# Editing a minibinder against a YdhG-like protein

The target is a YdhG-like domain-containing protein, possibly just one domain of it: MKKSGSTEGTSGKSPSQLIDARIEELGDWRGEMLARLRALIKQADPEVVEEWKWRGVPVWEHAGIICTGETYKAVVKMTFAKGAALEDPSGLFNSSLEGNTRRAIDFHEGETINEEALKALIRAAVALNTSVRRR

The starting design is a helical minibinder of 68 residues: SRRLLRRFRREVRELLRSGELSPREARRVLRAIDRAERGEIDIGDYLLAEPDLSAAYAAYREVEDEFQ

The two are predicted to dock like this:
């Protein structure tokens, strides 16, 4: 029957609540895109943990970072922290291609998401994270 | 992306002057930029691995947005 003393007296939002607020604040196609990407991440990995890092970046983790969901003026960018080590048979990665470890997908206004391919990519990222941890 | 790295170096120096980065943090990032200019690392990879450099990551994102 012990209260959490480390957060007592603090009234901050959870990472999930901060992601909710970001989607609402955007109020445009980027918010809609971020919300859809978030749903696909959760469908691919129901155990995924939502985080909020780097002063405003949604992050999805399972045994380490899987991906981020960043909004820019003209794109929504989904960065896979270990993307260079993932097979990408559908050719989804289109940004951060010179990275040694990361890869990214830039989504533009009006683009449709290849949802099956994206969920497969997310599952591969989770599998990679869990295989590295077993070693 | 040498132009992006030069612009990011300037932003890091401004964060140091404003106190948003400590001198130690700024040195770490400036060294990483030097390595990135030499092709030894990718600056985005570095920043993703350094969660304690939040102000630097935020500045990097702003620079990246300008180059979109």
């Amino acid at each position: 029957m012990k209260k959490s003393g480390s957060t007592e007296g603090t009234s901050g939002k959870s990472p999930s609540q901060l992601i909710d607020a970001r989607i609402e604040e955007l109020g445009d196609w980027r918010g809609e895109m971020l919300a859809r990407l978030r749903a696909l991440i959760k469908q691919a990995d129901p155990e995924v943990v939502e985080e909020w890092k780097w002063r405003g970046v949604p992050v999805w983790e399972h045994a380490g970072i899987i991906c981020t969901g960043e909004t820019y003026k003209a794109v929504v960018k989904m960065t896979f922290a270990k993307g260079a080590a993932l097979e990408d048979p559908s050719g989804l990665f289109n940004s951060s291609l010179e990275g040694n470890t990361r890869r990214a997908i830039d989504f533009h206004e009006g683009e449709t998401i290849n949802e099956e391919a994206l969920k497969a990519l997310i599952r591969a990222a989770v599998a990679l994270n869990t295989s590295v941890r077993r070693r | 992306s040498r132009r992006l790295l030069r612009r990011f170096r300037r932003e890091v120096r401004e964060l140091l002057r404003s106190g948003e980065l400590s001198p130690r943090e700024a040195r770490r990032v400036l060294r990483a930029i030097d390595r990135a200019e030499r092709g030894e690392i990718d600056i985005g990879d570095y920043l993703l691995a350094e969660p304690d450099l939040s102000a630097a990551y935020a500045a990097y994102r702003e620079v990246e947005d300008e180059f979109q």

The site on the target combines strands, which carry V57 and E70, with loops, which carry W54, R55, Y72, K73 and the stretch from E98 to R102. The binder meets it mainly through helices 3 and 4. Every structure and outcome here comes from computation, with nothing measured in an assay.

## D42N + A55W

Binder D42, in a loop, rests against target G99 and forms a salt bridge with target R102. Binder A55, in helix 4, grazes target R55. What's the likely effect of D42N + A55W?

Prediction: Likely a large loss in binding.

The variant has no reliable modelled pose. Asparagine gives up the charge that pairs with R102, and tryptophan may be too bulky at position 55, but either edit could be responsible. The starting design stays.

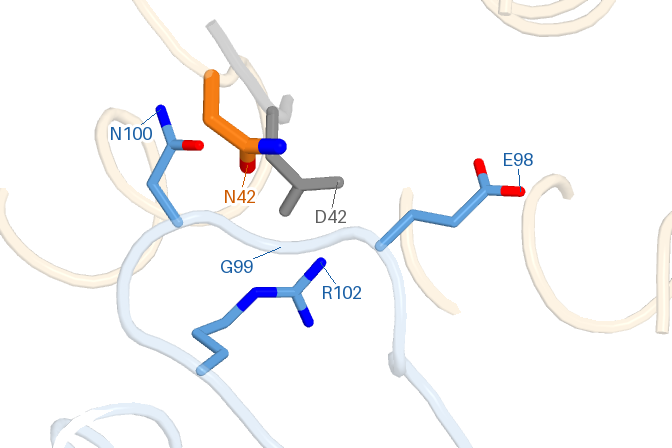
D42N near target E98, G99, N100 and R102, with the old side chain gray, the new one orange and target residues blue. Only one of the repeated predictions is pictured each time, with dashes for its possible hydrogen bonds; only those that persist from model to model count as bonds in the text.

## E14R

Binder E14 sits in helix 1 and makes no lasting contact with the target. How does predicted affinity respond to E14R?

Prediction: It holds about steady.

The arginine doesn't engage the target either, which probably explains why reversing the charge matters so little. The edit is not kept.

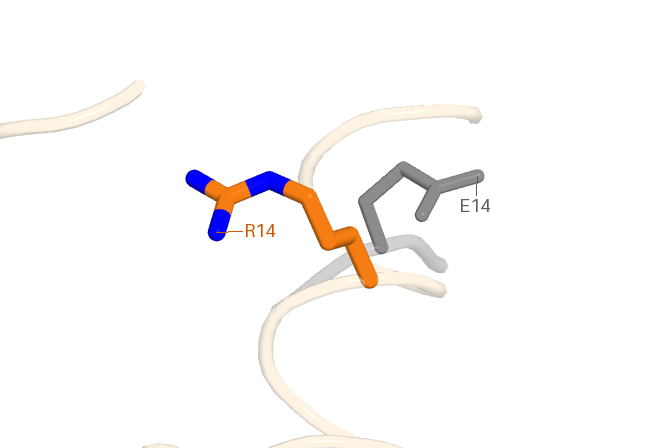
E14R, with no target residue near enough to draw.

## E50H

Binder E50, in the loop before helix 4, only brushes target W54. Is E50H bad news for binding?

Prediction: No, good news: modelled binding rises.

H50 has no stable target contact, but neighboring binder P51 now leans on target W54, while binder D45 loses its salt bridge to target R102. The loop may settle better around the tryptophan, though the contacts don't fully explain the gain. E50H joins the best design so far.

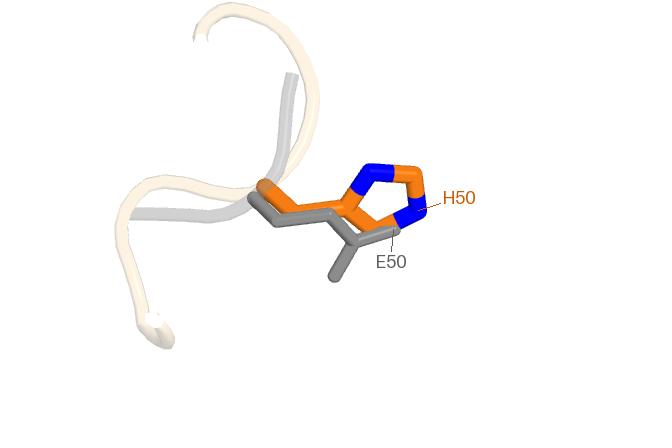
E50H, with no target residue in drawing range.

## D45S + Y60W

Binder D45, in helix 3, nestles against target G99, N100 and T101, hydrogen bonding to the backbone from N100 to R102 and to the T101 side chain. Binder Y60, in helix 4, skims target R102. Which way does affinity move with D45S + Y60W?

Prediction: Sharply downward, in the model.

No dependable pose emerges. A shorter residue at 45 could loosen the hold on the target loop, and a larger ring at 60 could crowd it. Neither edit is kept.

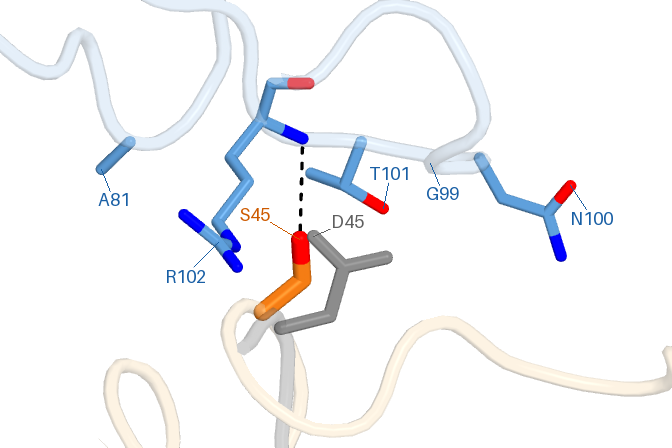
D45S beside target A81 and G99 through R102.

## D45S

Binder D45 still has its hydrogen bonds to the target's N100–R102 loop. What's the likely effect of D45S alone?

Prediction: Likely a loss in binding.

Serine keeps the bonds to target T101 and R102 but loses the N100 backbone bond and the snug fit. New links from binder D42 to target N100 and binder E64 to target R102 don't make up for it. Aspartate's carboxylate probably suits this run of backbone amides better than a hydroxyl does. D45 stays, and the milder drop suggests Y60W added to the previous loss.

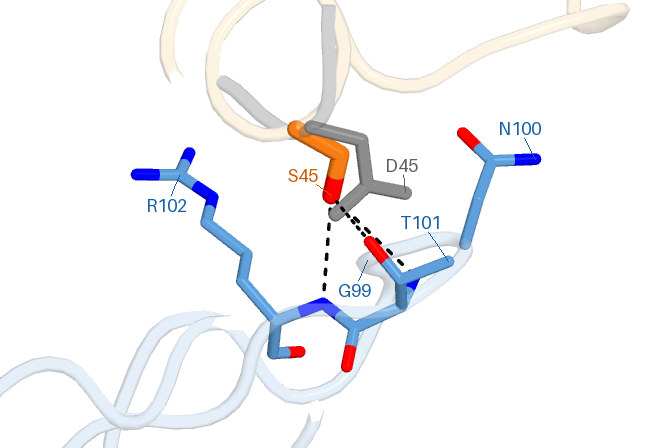
D45S against target G99, N100, T101 and R102.

## L48F + E62R

Binder L48, in helix 3, lies against target W54 and R102. Binder E62, in helix 4, has no regular target partner. What happens to predicted affinity with L48F + E62R?

Prediction: It barely changes.

F48 additionally reaches target I65, T68 and A81, while R62 stays out of contact. Binder D45 regains its bridge to target R102 but eases off N100, and binder P51 leaves target W54. These shifts may cancel out. The pair is set aside.

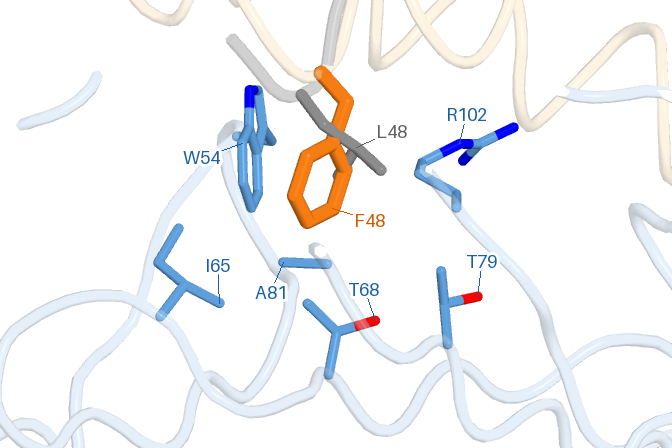
L48F among target W54, I65, T68, T79, A81 and R102.

## L15T + L48F

Binder L15, in helix 1, doesn't engage the target, and L48 again touches target W54 and R102. Does L15T + L48F spell trouble for binding?

Prediction: No, the computed effect is about neutral.

T15 finds no partner. F48 makes the same broader contacts with the same shifts nearby, and binder R61 also loses its backbone bond to target T71. The larger ring seems to fit without a net benefit. Neither edit carries forward.

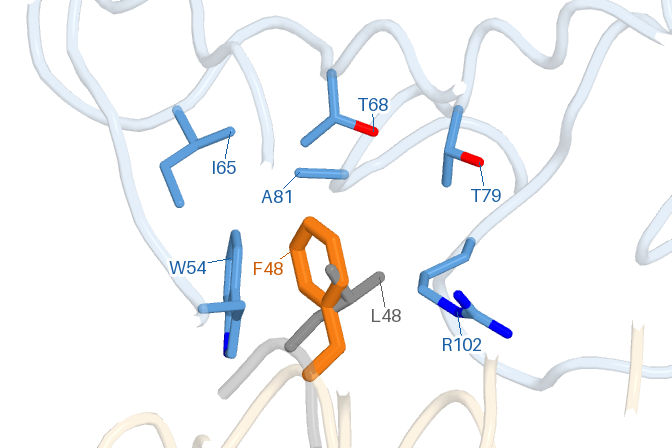
L48F with target W54, I65, T68, T79, A81 and R102 around it.

## L15T + E62R

Neither binder L15 nor E62 has a persistent target contact. In which direction does L15T + E62R take affinity?

Prediction: Upward, by the model's estimate.

The new residues don't engage the target either, but binder R61 and Q68 now rest on target Y72. An indirect adjustment of helix 4 is plausible, though the contacts don't reveal the cause and neither edit is tested alone. Both enter the best design so far.

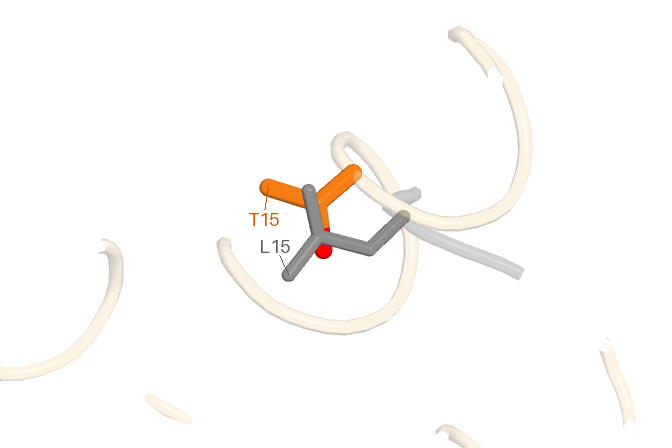
L15T, with no target residue close enough to show.

## R61S

Binder R61, in helix 4, lies along target V57, E70 and Y72, forming a salt bridge with E70 and a hydrogen bond to the T71 backbone. What's the likely effect of R61S?

Prediction: Likely a large loss in binding.

Serine retains only a hydrogen bond to target E70, and binder E64 slips off target Y72. Added contacts from binder D45 and Y57 don't compensate. Arginine probably suits this spot because it supplies both reach and a charge opposite to E70. R61 stays.

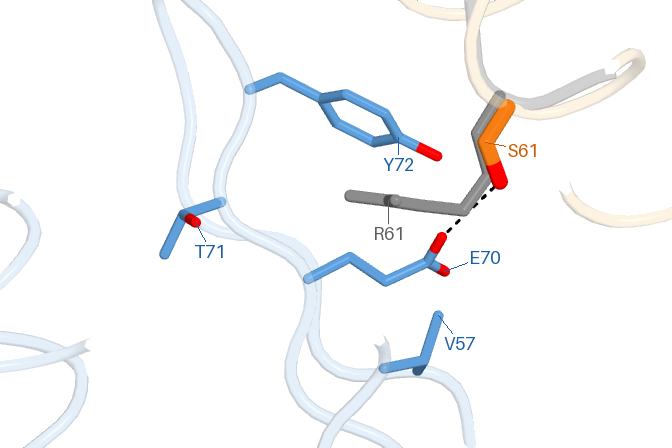
R61S facing target V57, E70, T71 and Y72.

## L4R + A58Q

Binder L4, in helix 1, holds no target contact. Binder A58, in helix 4, lightly touches target W54 and R55. How does predicted affinity change with L4R + A58Q?

Prediction: It rises.

Q58 hydrogen bonds to the backbone of target W54, while R4 stays unengaged. Binder L47 and H50 gain backbone hydrogen bonds with W54, and binder S54 settles against target R55. Binder R61 loses touch with target V57, and binder E64 loses a hydrogen bond to target Y72.

Glutamine's longer, polar side chain may help secure the W54 loop, although its effect can't be separated from L4R. Both edits join the best design so far.

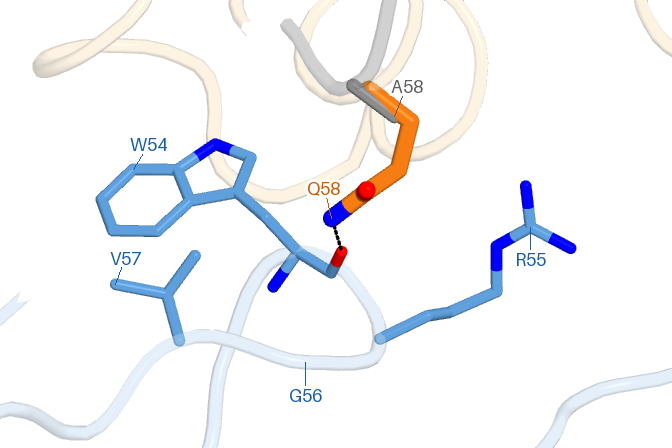
A58Q next to target W54, R55, G56 and V57.

## L47E + Y60D

Binder L47, in helix 3, bonds through its backbone to target W54, and binder Y60 now hydrogen bonds to target R102. Is L47E + Y60D bad news for binding?

Prediction: Yes, modelled binding suffers badly.

The model can't place this variant with confidence. Replacing large, uncharged residues with acids might disturb how the binder's helices fit together, but the cause is unresolved. Both edits are dropped.

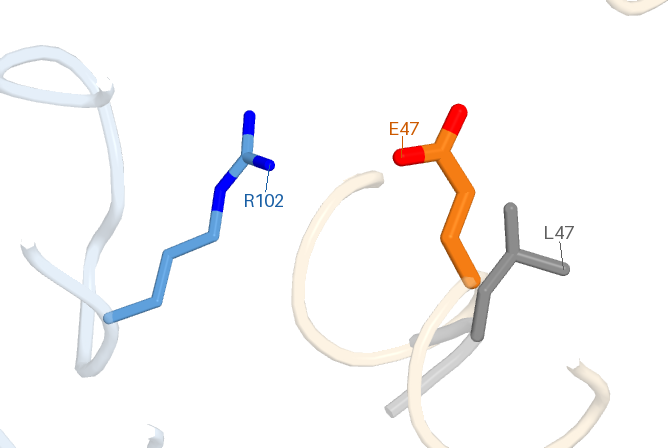
L47E near target R102, with the variant overlaid on the earlier design's pose.

## L47M + Y60E

The same binder residues are in play: L47 with its backbone bond to target W54, and Y60 with its bond to target R102. Which way does affinity go with L47M + Y60E?

Prediction: Nowhere much; the computed result stays put.

M47 only grazes target W54 and E60 has no lasting partner, but binder E64 gains a salt bridge with target K77, perhaps offsetting those losses. An acid at 60 can evidently be tolerated, so the previous drop may owe more to L47E or to aspartate in particular. The pair is not kept.

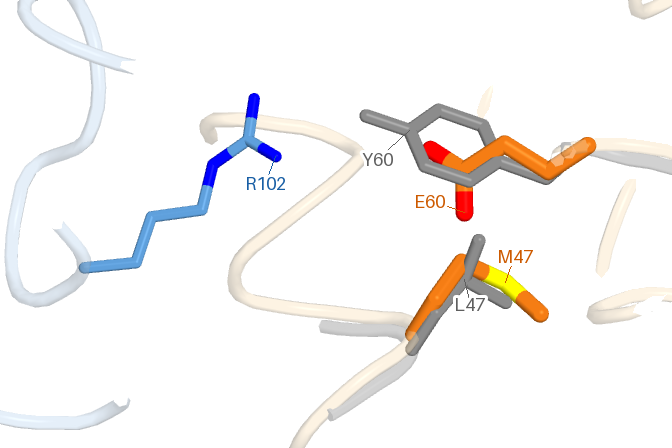
L47M + Y60E, shown with target R102.

## E20Q + L48E

Binder E20, in a loop, has no steady partner on the target. Binder L48 now fits against target W54, A81 and R102. What's the likely effect of E20Q + L48E?

Prediction: Likely a steep loss in binding.

Q20 remains out of contact, and E48 keeps only target W54, adding a backbone bond to it. Binder D42 leaves target E98 and G99, while binder D45 loses its target N100 bond and gains a bridge to R102. A charge in this largely nonpolar niche is the likelier culprit, though it isn't isolated. Neither edit is kept.

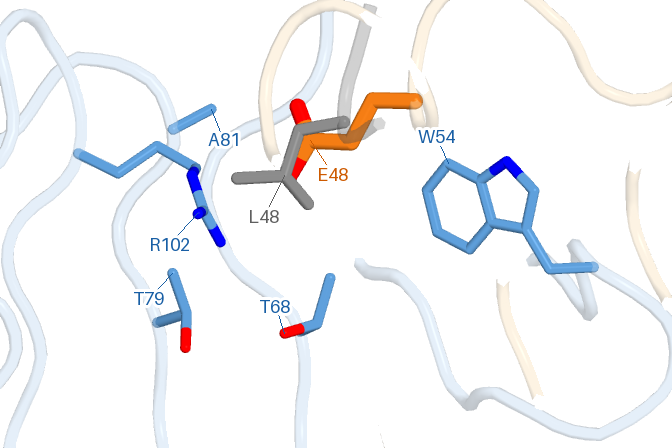
L48E amid target W54, T68, T79, A81 and R102.

## E20Y

Binder E20 is again the loop residue without a stable target contact. What does E20Y do to predicted affinity?

Prediction: It stays about level.

Tyrosine finds no lasting partner either. The position seems tolerant, which adds to the suspicion on L48E in the previous variant. E20 stays.

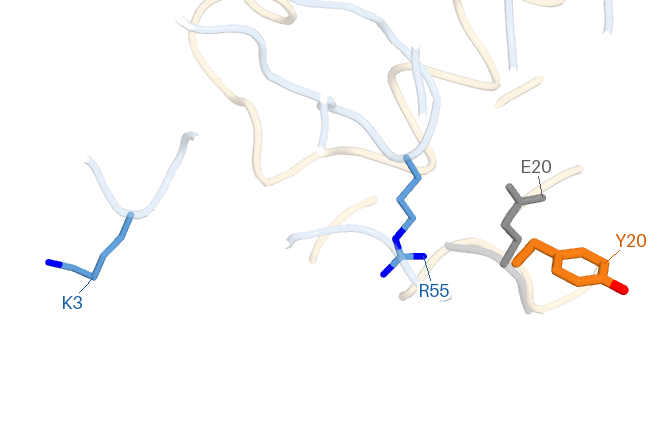
E20Y, shown with target K3 and R55.

## I41E + Y60F

Binder I41, in a loop, just brushes target N100, while binder Y60 hydrogen bonds to target R102. Does I41E + Y60F hurt binding?

Prediction: No, the modelled effect is roughly neutral.

E41 stays marginal, F60 only skims target R102, and binder H50 loses its backbone bond to target W54. Phenylalanine lacks tyrosine's hydroxyl, so the bond to R102 again looks dispensable. The edits are left behind.

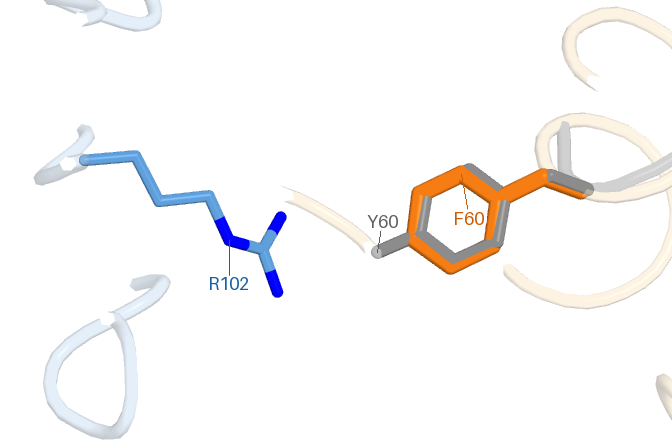
Y60F beside target R102.

## R17I

Binder R17, in helix 1, makes no consistent contact with the target. Where does R17I move affinity?

Prediction: Computed affinity stays about where it is.

Isoleucine is just as uninvolved, so trading a charge for a nonpolar group probably goes unnoticed at the interface. R17 stays.

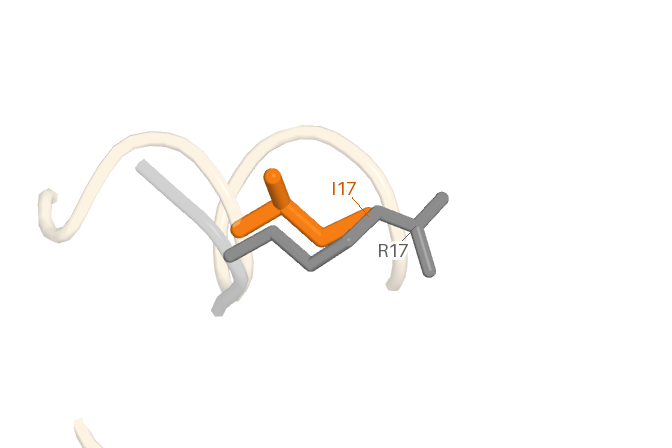
R17I, with no target residue near enough to appear.

## L48D + Q68R

Binder L48 sits against target W54, A81 and R102, and Q68, at the binder's tail, rests on target V75. What's the likely effect of L48D + Q68R?

Prediction: Likely a major loss in binding.

No trustworthy pose results. The drop echoes the L48E variant and fits a niche that disfavors acids. However, R68 could also be repelled by nearby target K73 and K77. Both edits are discarded.

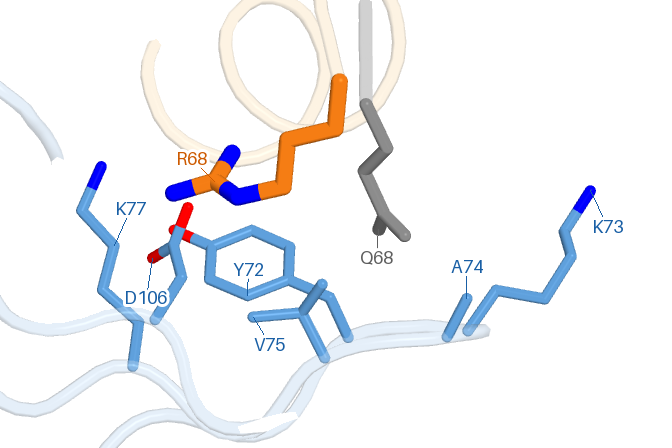
Q68R near target Y72, K73, A74, V75, K77 and D106.

## Y57W

Binder Y57, in helix 4, lies against target W54, V57 and E70 and hydrogen bonds to E70. How does predicted affinity respond to Y57W?

Prediction: It falls.

Tryptophan keeps target W54 and the E70 bond but loses V57. Binder L47 and H50 lose their backbone bonds to target W54, and binder L48 leaves target A81, although binder D45 regains its bridge to target R102. The larger ring probably nudges its neighbors out of place. Y57 stays.

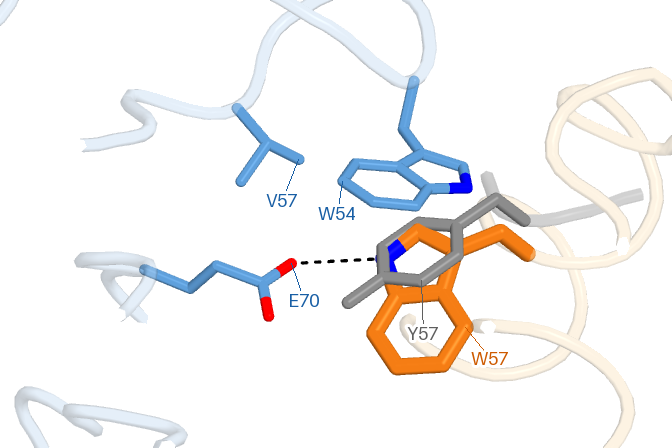
Y57W against target W54, V57 and E70.

## H50D

Binder H50 hydrogen bonds to target W54 through its own backbone. Is H50D bad news for binding?

Prediction: No, it's about neutral in the model.

D50 keeps the bond, presumably because it doesn't depend on the side chain. This also cautions against attributing the E50H gain simply to removing a negative charge. H50 stays.

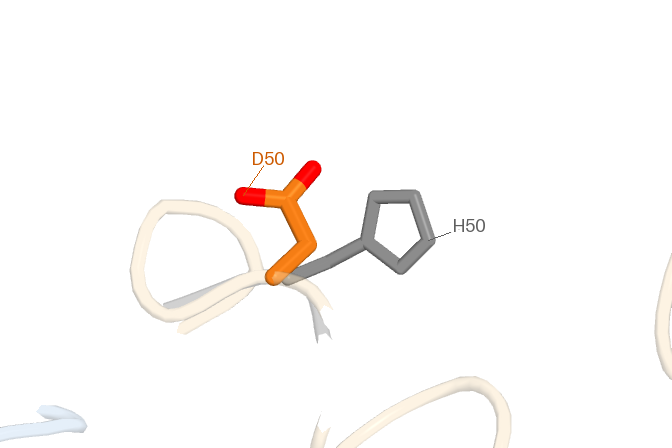
H50D, with no target residue within drawing distance.

## The resulting design

The best design overall carries L4R + L15T + E50H + A58Q + E62R: SRRRLRRFRREVRETLRSGELSPREARRVLRAIDRAERGEIDIGDYLLAHPDLSAAYQAYRRVEDEFQ

It is predicted to bind far better than the starting design, with a confidently modelled interface.

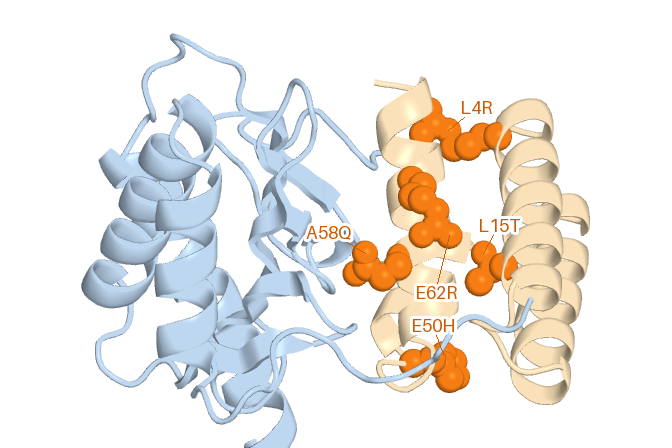
The final complex, with the target pale blue, the binder pale orange and side chains that differ from the start as orange spheres.

## What this target wants

The predictions favor an aspartate at binder position 45 to grip the backbone of the target's N100–R102 loop, and an arginine at 61 to pair with target E70 and lie along Y72. At 57, tyrosine fits between target W54, V57 and E70 better than tryptophan. Single edits support each of these choices.

Paired edits suggest that binder position 48 needs a nonpolar side chain against target W54 and A81, with leucine and phenylalanine both fitting. They also point to glutamine at 58, reaching the target W54 backbone, and less firmly to keeping aspartate at 42 beside target R102. Binder positions 14, 17, 20 and 50 look tolerant, though residues without target contacts can still shift the result.

The predictions argue against shortening the binder's side chains to serine at 45 or 61, enlarging the ring at 57, or placing an acid at 48. An acid at 47 and tryptophan at 55 or 60 are also suspect, though each is seen only alongside another edit.